Side-chain replacements in a nanobody against ribonuclease P protein component 4

The target is ribonuclease P protein component 4 from a Candidatus Aenigmatarchaeota archaeon. Ribonuclease P is the enzyme that trims the 5′ end of precursor tRNA.

Target sequence: MSEHFFPSVESIREIAQERMRILFNLAREEFHKNPKRARRYVELIRKISMKNKVRIPLEIRRFICRKCNSLLVPASTLRVRVKEKKYVVYQCLNCGFKRRFQIKTKQKS

Starting nanobody: QVQLVESGGGLVQAGGSLRLSCAASGSIFFLSDLGWYRQAPGKQRELVATIAIFGPTKYADSVKGRFTISRDNAKNTVYLQMNSLKPEDTAVYYCRHTLRTDDGTEDYWGQGTQVTVSS

A model of the two together, with the target as the first chain:
């Protein structure tokens, strides 16, 4: 069964996303030592996503600049500010692309 | 306004295990380094364990090999698995979220959960 099993669509998605997570961890580990290799790992993540038509998991996607595909590392390539305890503003320092998102001011249970 | 909710504390016999959870409200969890601290009566608050945004962990020497910190970014929750508990682990345990910014750090603390280890 396992030796000759053709993966289902769901198994293909799970395998692709696991490979993306592995590549993301490698990119993070290599970022300071070899930024070019870290960038190649990010490019591979995108290629896997496109080839398999699988979304990059949100926890990874948030750390890849949408515009220039730089790995976003806080205090290095990622500038983070908290404004008025209401907003997180973060900016890619490679290309200047900014995003703002709201910190919820009230918690609903 | 970030709300941190600890759970999982209680009374346990020496040698036992507990798992602490700290659920976050709001969207800053994924940008934060996470940690557990503890404070025993009459003592200063001390670091127990940390886990960085991308996964590296650190532990106090007194808990290495017995405690494991982990994070689940999908659930906005940080965990502390505490095994082989000793009476000296008795303390109030606090979770901490640290968001690094240009101007320094923003720290968010939970209310604390009591852990009592009886001999």
């Amino acid at each position: 069964m396992s030796e000759h099993f053709f993966p289902s669509v769901e198994s293909i998605r799970e395998i692709a996303q696991e490979r993306m997570r592995i590549l993301f961890n490698l990119a993070r580990e290599e970022f300071h030592k070899n930024p070019k290799r870290a960038r190649r790992y990010v490019e591979l993540i995108r290629k896997i996503s496109m080839k398999n038509k699988v979304r990059i998991p949100l926890e990874i996607r948030r750390f890849i600049c949408r515009k220039c595909n730089s790995l976003l590392v806080p205090a290095s390539t990622l500038r983070v500010r908290v404004k008025e305890k209401k907003y997180v503003v973060y900016q890619c320092l490679n290309c200047g692309f900014k995003r703002r998102f709201q910190i919820k001011t009230k918690q609903k249970s | 306004q970030v709300q941190l909710v600890e759970s999982g504390g209680g009374l346990v016999q020496a040698g036992g295990s507990l798992r602490l959870s700290c659920a976050a409200s709001g969207s800053i969890f994924f940008l934060s380094d996470l940690g557990w601290y503890r404070q025993a009566p009459g003592k200063q608050r001390e670091l127990v364990a940390t886990i960085a945004i991308f996964g590296p962990t650190k532990y106090a020497d007194s808990v290495k090999g017995r405690f494991t910190i982990s994070r689940d970014n999908a659930k906005n929750t940080v965990y502390l698995q505490m095994n082989s508990l000793k009476p000296e682990d008795t303390a109030v345990y606090y979770c901490r979220h640290t968001l690094r910014t240009d101007d320094g750090t923003e720290d968010y603390w939970g209310q604390g959960t009591q852990v009592t280890v009886s001999s």

Numbering runs sequentially along each chain, with no antibody scheme. The site spans helices, strands and loops. At the start, the binder's CDR1 lies against target R62, F63 and F101 to I103. CDR2 meets target F24, R28, F63, V73 and P74, while CDR3 reaches a strand at target R79 and V80.

All structures and binding effects here are predicted, and none is measured. Each trial modifies the best design so far, called the reference, and is compared with it.

The first trial changes F to Y at position 30 and F to L at position 54, after which the binder is predicted to bind more loosely. In the reference, binder F30 rests against target R62, F63 and F101, and binder F54 covers target F24, R28, F63, V73 and P74. Tyrosine adds a polar hydroxyl and leucine offers less surface, but the variant cannot be placed reliably, so the cause is unclear. The starting design remains the reference.

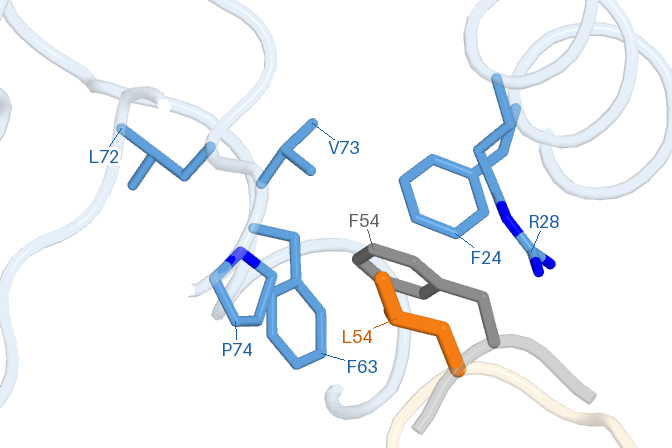
F to L at position 54 near target F24, R28, F63 and P74, with the old side chain gray, the new one orange and target residues blue. In every panel, a dashed line is a polar contact in that particular model; the text counts only contacts that most of the models share.

Next come D to E at position 102 and E to L at position 106, both in CDR3, and the predicted effect on binding is positive. Binder E102 keeps the salt bridge to target R79 and the backbone hydrogen bond to target V80, and its longer side chain also reaches target R81. Binder D103 gains a salt bridge to that arginine. Binder L106 only grazes target V82 and I103, but suits such nonpolar neighbors better than an acid does. Either replacement may contribute, and both enter the reference.

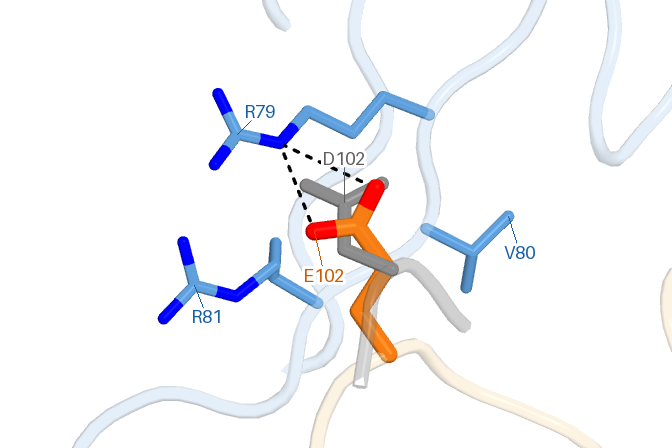
D to E at position 102, beside target R79, V80 and R81.

The variant with S to N at position 27 and T to G at position 101 is predicted to be a stronger binder than the reference. Binder S27 has only faint contacts by this stage, whereas the longer amide of N27 hydrogen-bonds to the backbone of target Q102 and K104. Glycine gives up most of the threonine's contact with target V80 and V82, but binder L106 now settles against target V82 and K85. Both replacements are carried forward.

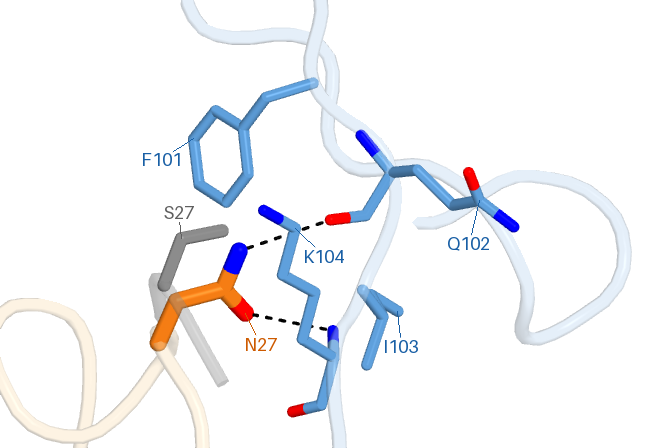
S to N at position 27, beside target F101 to K104.

After N to S at position 27 and E to D at position 102, the binder is expected to bind more loosely. Serine loses the hydrogen bonds to target Q102 and K104. Aspartate keeps the salt bridge to target R79 but no longer lies along its side chain. Reach seems to matter, although this trial cannot divide the loss between the positions. The reference keeps N27 and E102.

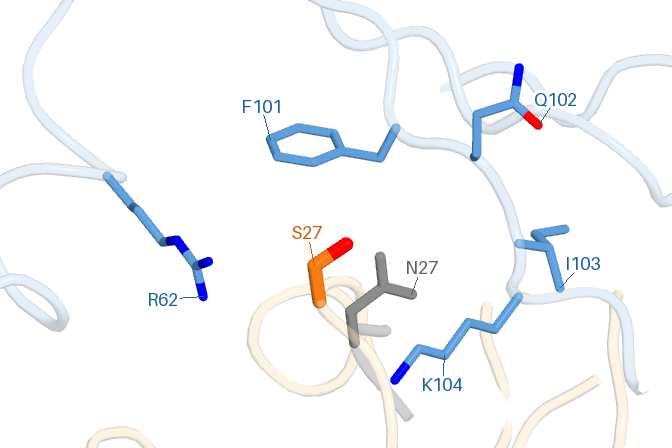
N to S at position 27, with target R62 and F101 to K104.

For L to D at position 31 together with F to I at position 54, the computed effect is about neutral. Binder 31 trades nonpolar contact with target F101 for a salt bridge to target R62 and a hydrogen bond to target Y90. Binder I54 still touches target R28 and V73 but loses target F24 and F63. Polar gains may offset the lost aromatic contact, and the reference stands.

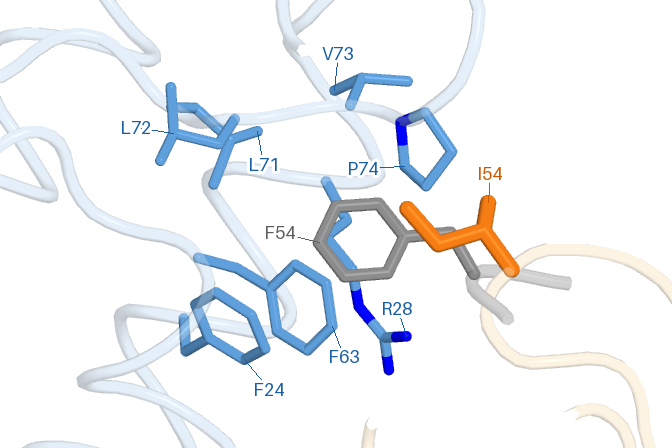
F to I at position 54, among target F24, R28, F63, V73 and P74.

The variant with N to I at position 27 and D to L at position 103 is predicted to be a far weaker binder. Isoleucine leans on target R62 and F101, but its side chain cannot hydrogen-bond to the target backbone as asparagine does. Binder D103 contacts target R81 and hydrogen-bonds to the backbone of target V82, whereas leucine merely brushes the arginine. Losing polar anchors in both loops plausibly explains the drop, and neither replacement is kept.

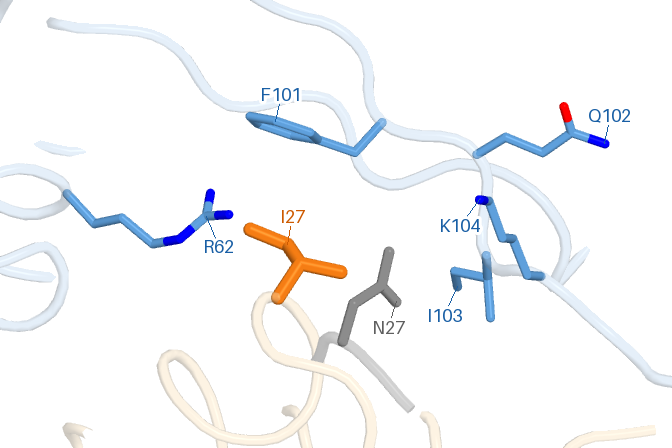
N to I at position 27, with target R62 and F101 to K104.

After L to D at position 31, F to I at position 54 and R to H at position 100, the binder is predicted to bind much more loosely. No dependable model of the complex emerges. The first two replacements are about neutral as a pair, which implicates the histidine, at least in this combination. Binder R100 has no lasting target contact, so the contacts do not explain the result. The reference is unchanged.

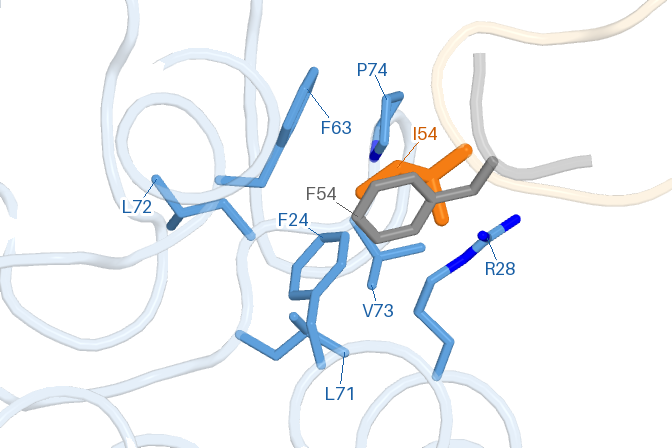
F to I at position 54, with target F24, R28, F63 and L71 to P74.

The predicted effect of L to F at position 31 with G to E at position 101 is strongly negative. In the reference, binder L31 touches target F101, and binder G101 lies near target V80 and V82. A larger ring could crowd the first spot, and a charge could sit poorly by the valines, but the variant's placement is too uncertain to tell. Both replacements are dropped.

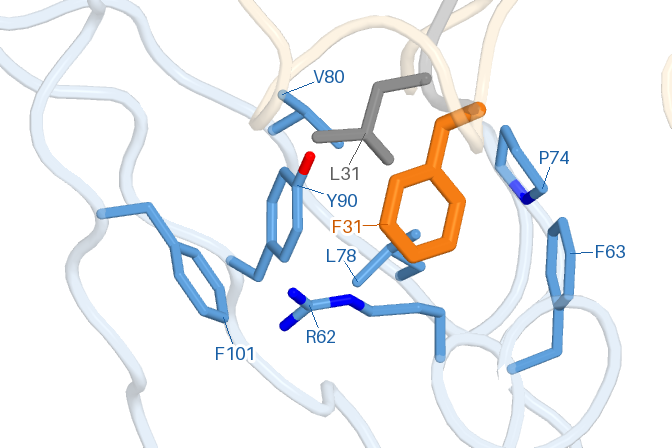
L to F at position 31, near target R62, F63, Y90 and F101.

The variant with F to I at position 30, G to A at position 55 and T to S at position 105 is predicted to be a stronger binder than the reference. Binder 30 leaves target R62, F63 and F101 for the helix residues L58 and E59. Binder L31 now meets target R62, and binder G26 gains a backbone hydrogen bond to target K106. The bond to target R28 passes from the backbone of binder F54 to that of I53. The smaller residue at 30 may let CDR1 reseat. Positions 55 and 105 make no sustained contact, yet could influence loop shape. All three replacements join the reference.

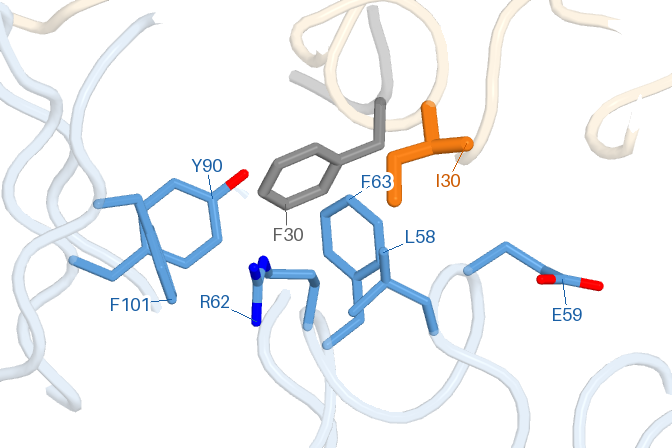
F to I at position 30, with target L58, E59, R62, F63 and F101.

After I to P at position 53, G to S at position 101 and E to D at position 102, the binder is expected to bind more loosely. Proline preserves the contacts with target R28 and F63, and serine adds contact with target V80 and V82. Aspartate, however, loses the salt bridges that binder E102 now makes to target R79 and R81. The shorter acid is a plausible cause, though it is not tested alone. The reference stays.

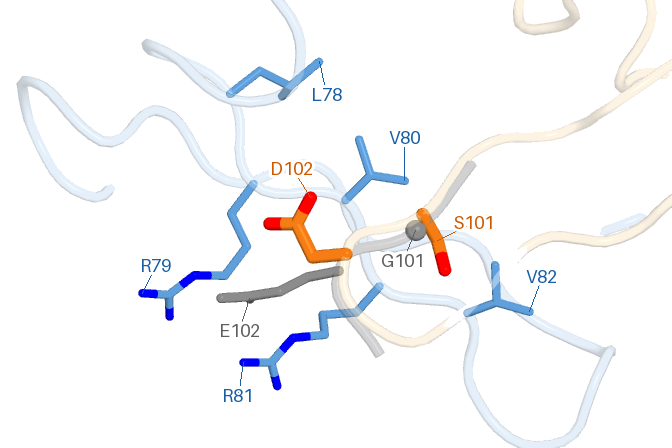
E to D at position 102 and G to S at position 101, along target L78 to V82.

The modelled effect of L to T at position 99 with L to F at position 106 is negative. Binder 99 only skims target V82 and V88 in either form. Binder F106 keeps target V82 and K85 and adds V88 and I103. Meanwhile, binder S25, G26 and N27 lose hydrogen bonds to the backbone of target K104 to K106. Extra contact in CDR3 may come at CDR1's expense, and both leucines are retained.

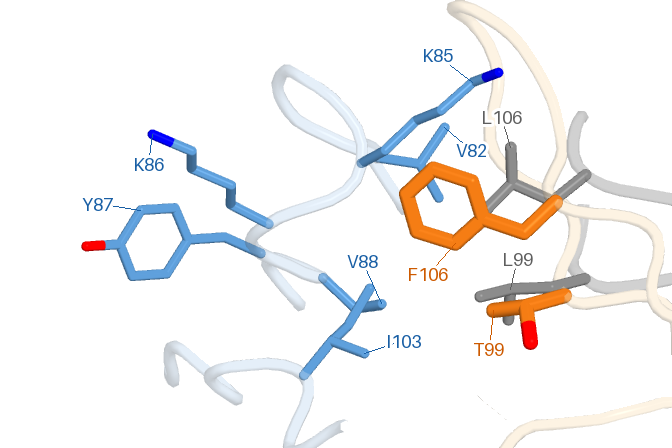
L to F at position 106 and L to T at position 99, near target V82, K85, V88 and I103.

The variant with N to T at position 27 and L to P at position 31 is expected to be a much weaker binder. Threonine makes only slight contact with target K104, and the hydrogen bonds from binder 25 to 27 disappear. Proline keeps target Y90 but exchanges R62 for F63. A shorter side chain at 27 and a constrained backbone at 31 could each disturb CDR1. Neither is adopted.

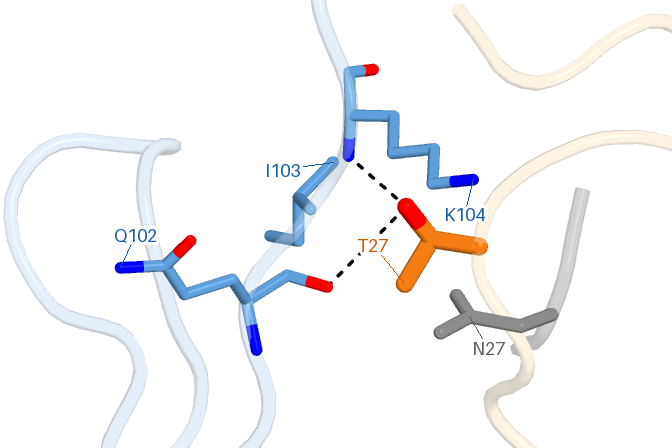
N to T at position 27, beside target Q102, I103 and K104.

After G to K at position 26 and I to V at position 53, predicted binding is far looser. Binder K26 hydrogen-bonds to target K104, but the glycine's backbone bond to target K106 is gone. Binder V53 keeps its bond to target R28 while moving from target F63 to F24, and the whole nanobody shifts. Glycine's flexibility may be needed here, and lysine also brings positive charge to a lysine-rich segment. The reference holds.

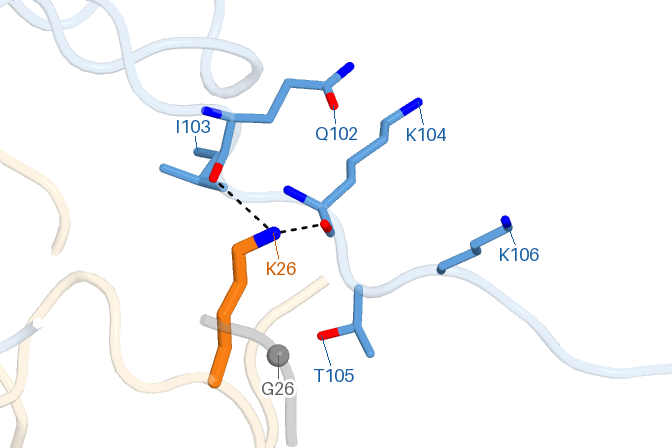
G to K at position 26, along target Q102 to K106.

The computed effect of I to Y at position 30 with L to G at position 99 is strongly negative. Tyrosine loses target L58 and E59 and only brushes R62 and F63. The binder moves, and CDR1 loses hydrogen bonds to target T105 and K106. The ring may fit poorly, or glycine, which hardly reaches the target, may loosen CDR3. Both are discarded.

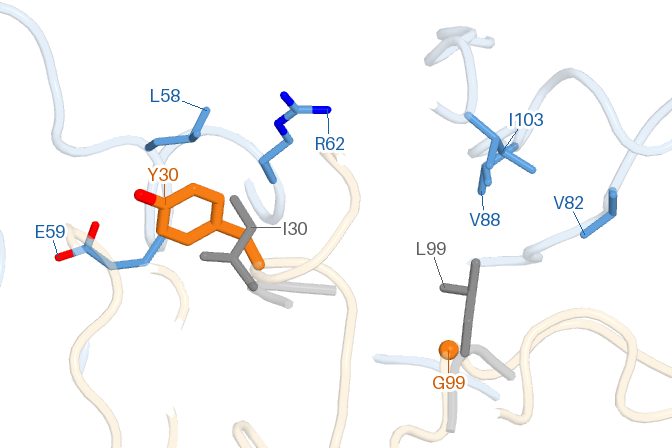
I to Y at position 30 and L to G at position 99, with target L58, E59, R62, V82 and V88.

The variant with F to S at position 54 and E to H at position 102 is predicted to be far weaker than the reference. Binder F54 covers target R28, F63, L71, V73 and P74, a largely nonpolar patch that small, polar serine leaves nearly bare. Histidine keeps the backbone bond to target V80 but cannot replace the salt bridges to target R79 and R81. Both losses probably count, and the reference is kept.

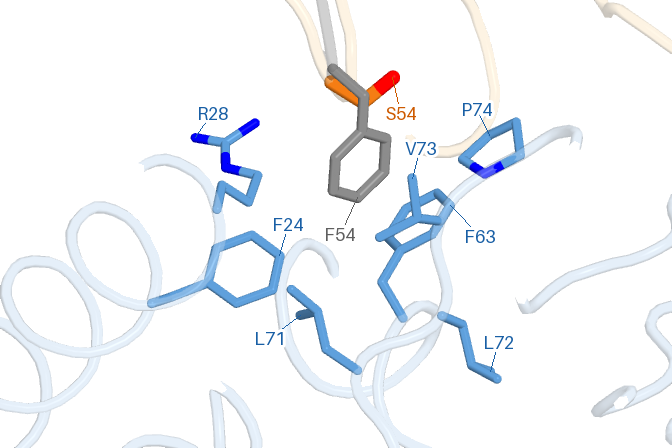
F to S at position 54, among target R28, F63, L71, V73 and P74.

After I to V at position 53 and D to S at position 103, the binder is predicted to bind about as before. Valine preserves the contacts with target R28 and F63. Binder D103 is only marginally engaged in this reference, and serine makes a backbone hydrogen bond to target V82. Since valine is tolerated here, the earlier loss with K26 and V53 more likely comes from the lysine. The reference does not change.

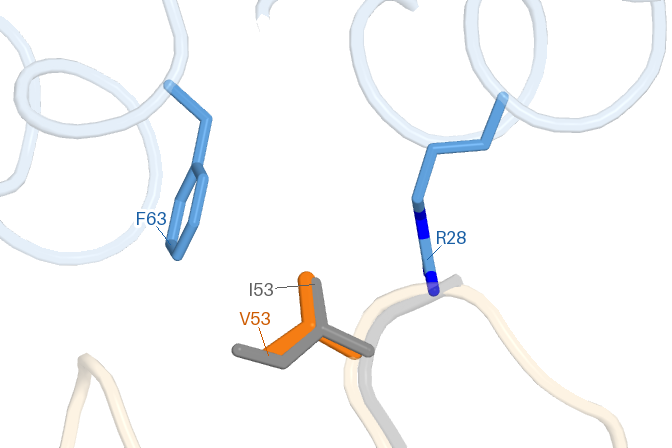
I to V at position 53, beside target R28 and F63.

The predicted effect of I to V at position 28 with L to D at position 106 is strongly negative. Binder V28 still touches target I103. Binder D106 stays by target V82 but loses target K85, despite its opposite charge, and CDR1 loses hydrogen bonds to target K104 to K106. An acid may be ill suited beside the valine, or the smaller residue at 28 may unsettle CDR1. Neither replacement is kept.

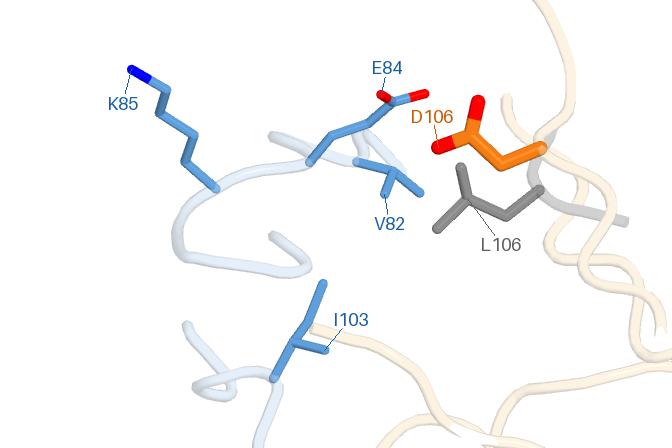
L to D at position 106, near target V82, E84, K85 and I103.

The best design overall is therefore the current reference, which differs from the start by N27, I30, A55, G101, E102, S105 and L106. It is predicted to bind far more tightly than the starting nanobody, with moderate confidence in the modelled interface.

Final nanobody: QVQLVESGGGLVQAGGSLRLSCAASGNIFILSDLGWYRQAPGKQRELVATIAIFAPTKYADSVKGRFTISRDNAKNTVYLQMNSLKPEDTAVYYCRHTLRGEDGSLDYWGQGTQVTVSS

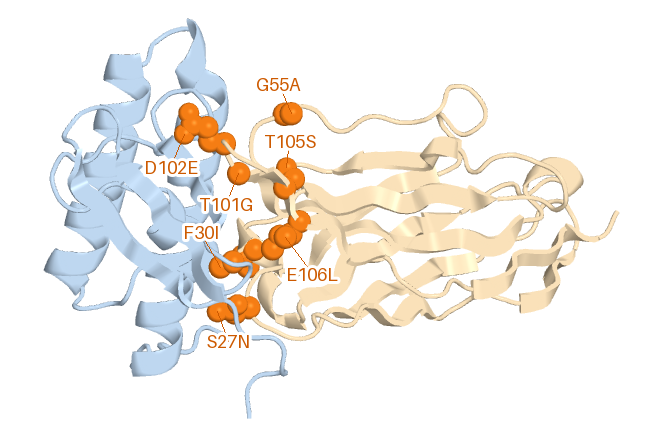
The final complex, with the target pale blue, the binder pale orange and the side chains that differ from the start as orange spheres.

The predictions favor a CDR1 that hydrogen-bonds along the backbone of target Q102 to K106, using binder S25, a flexible G26 and the amide of N27. They favor aliphatic residues alongside, with binder I28 on target I103, I30 on target L58 and E59, and L31 on target R62 and Y90. In CDR2, a large nonpolar side chain at 54, phenylalanine in the best design, suits the patch around target F63, V73 and P74, while 53 accepts isoleucine or valine. In CDR3, the preference is for a long acid at 102 to reach target R79 and R81, and leucine at 106 against target V82 and K85.

Because replacements come in groups, these preferences are inferences. The predictions argue against lysine at 26, giving up the amide at 27, tyrosine at 30, a small polar residue at 54, a shorter or nonacidic residue at 102, and an acid at 106. They also counsel caution with R100, despite its lack of steady contact, and with any added contact that costs CDR1 its hold on the target backbone.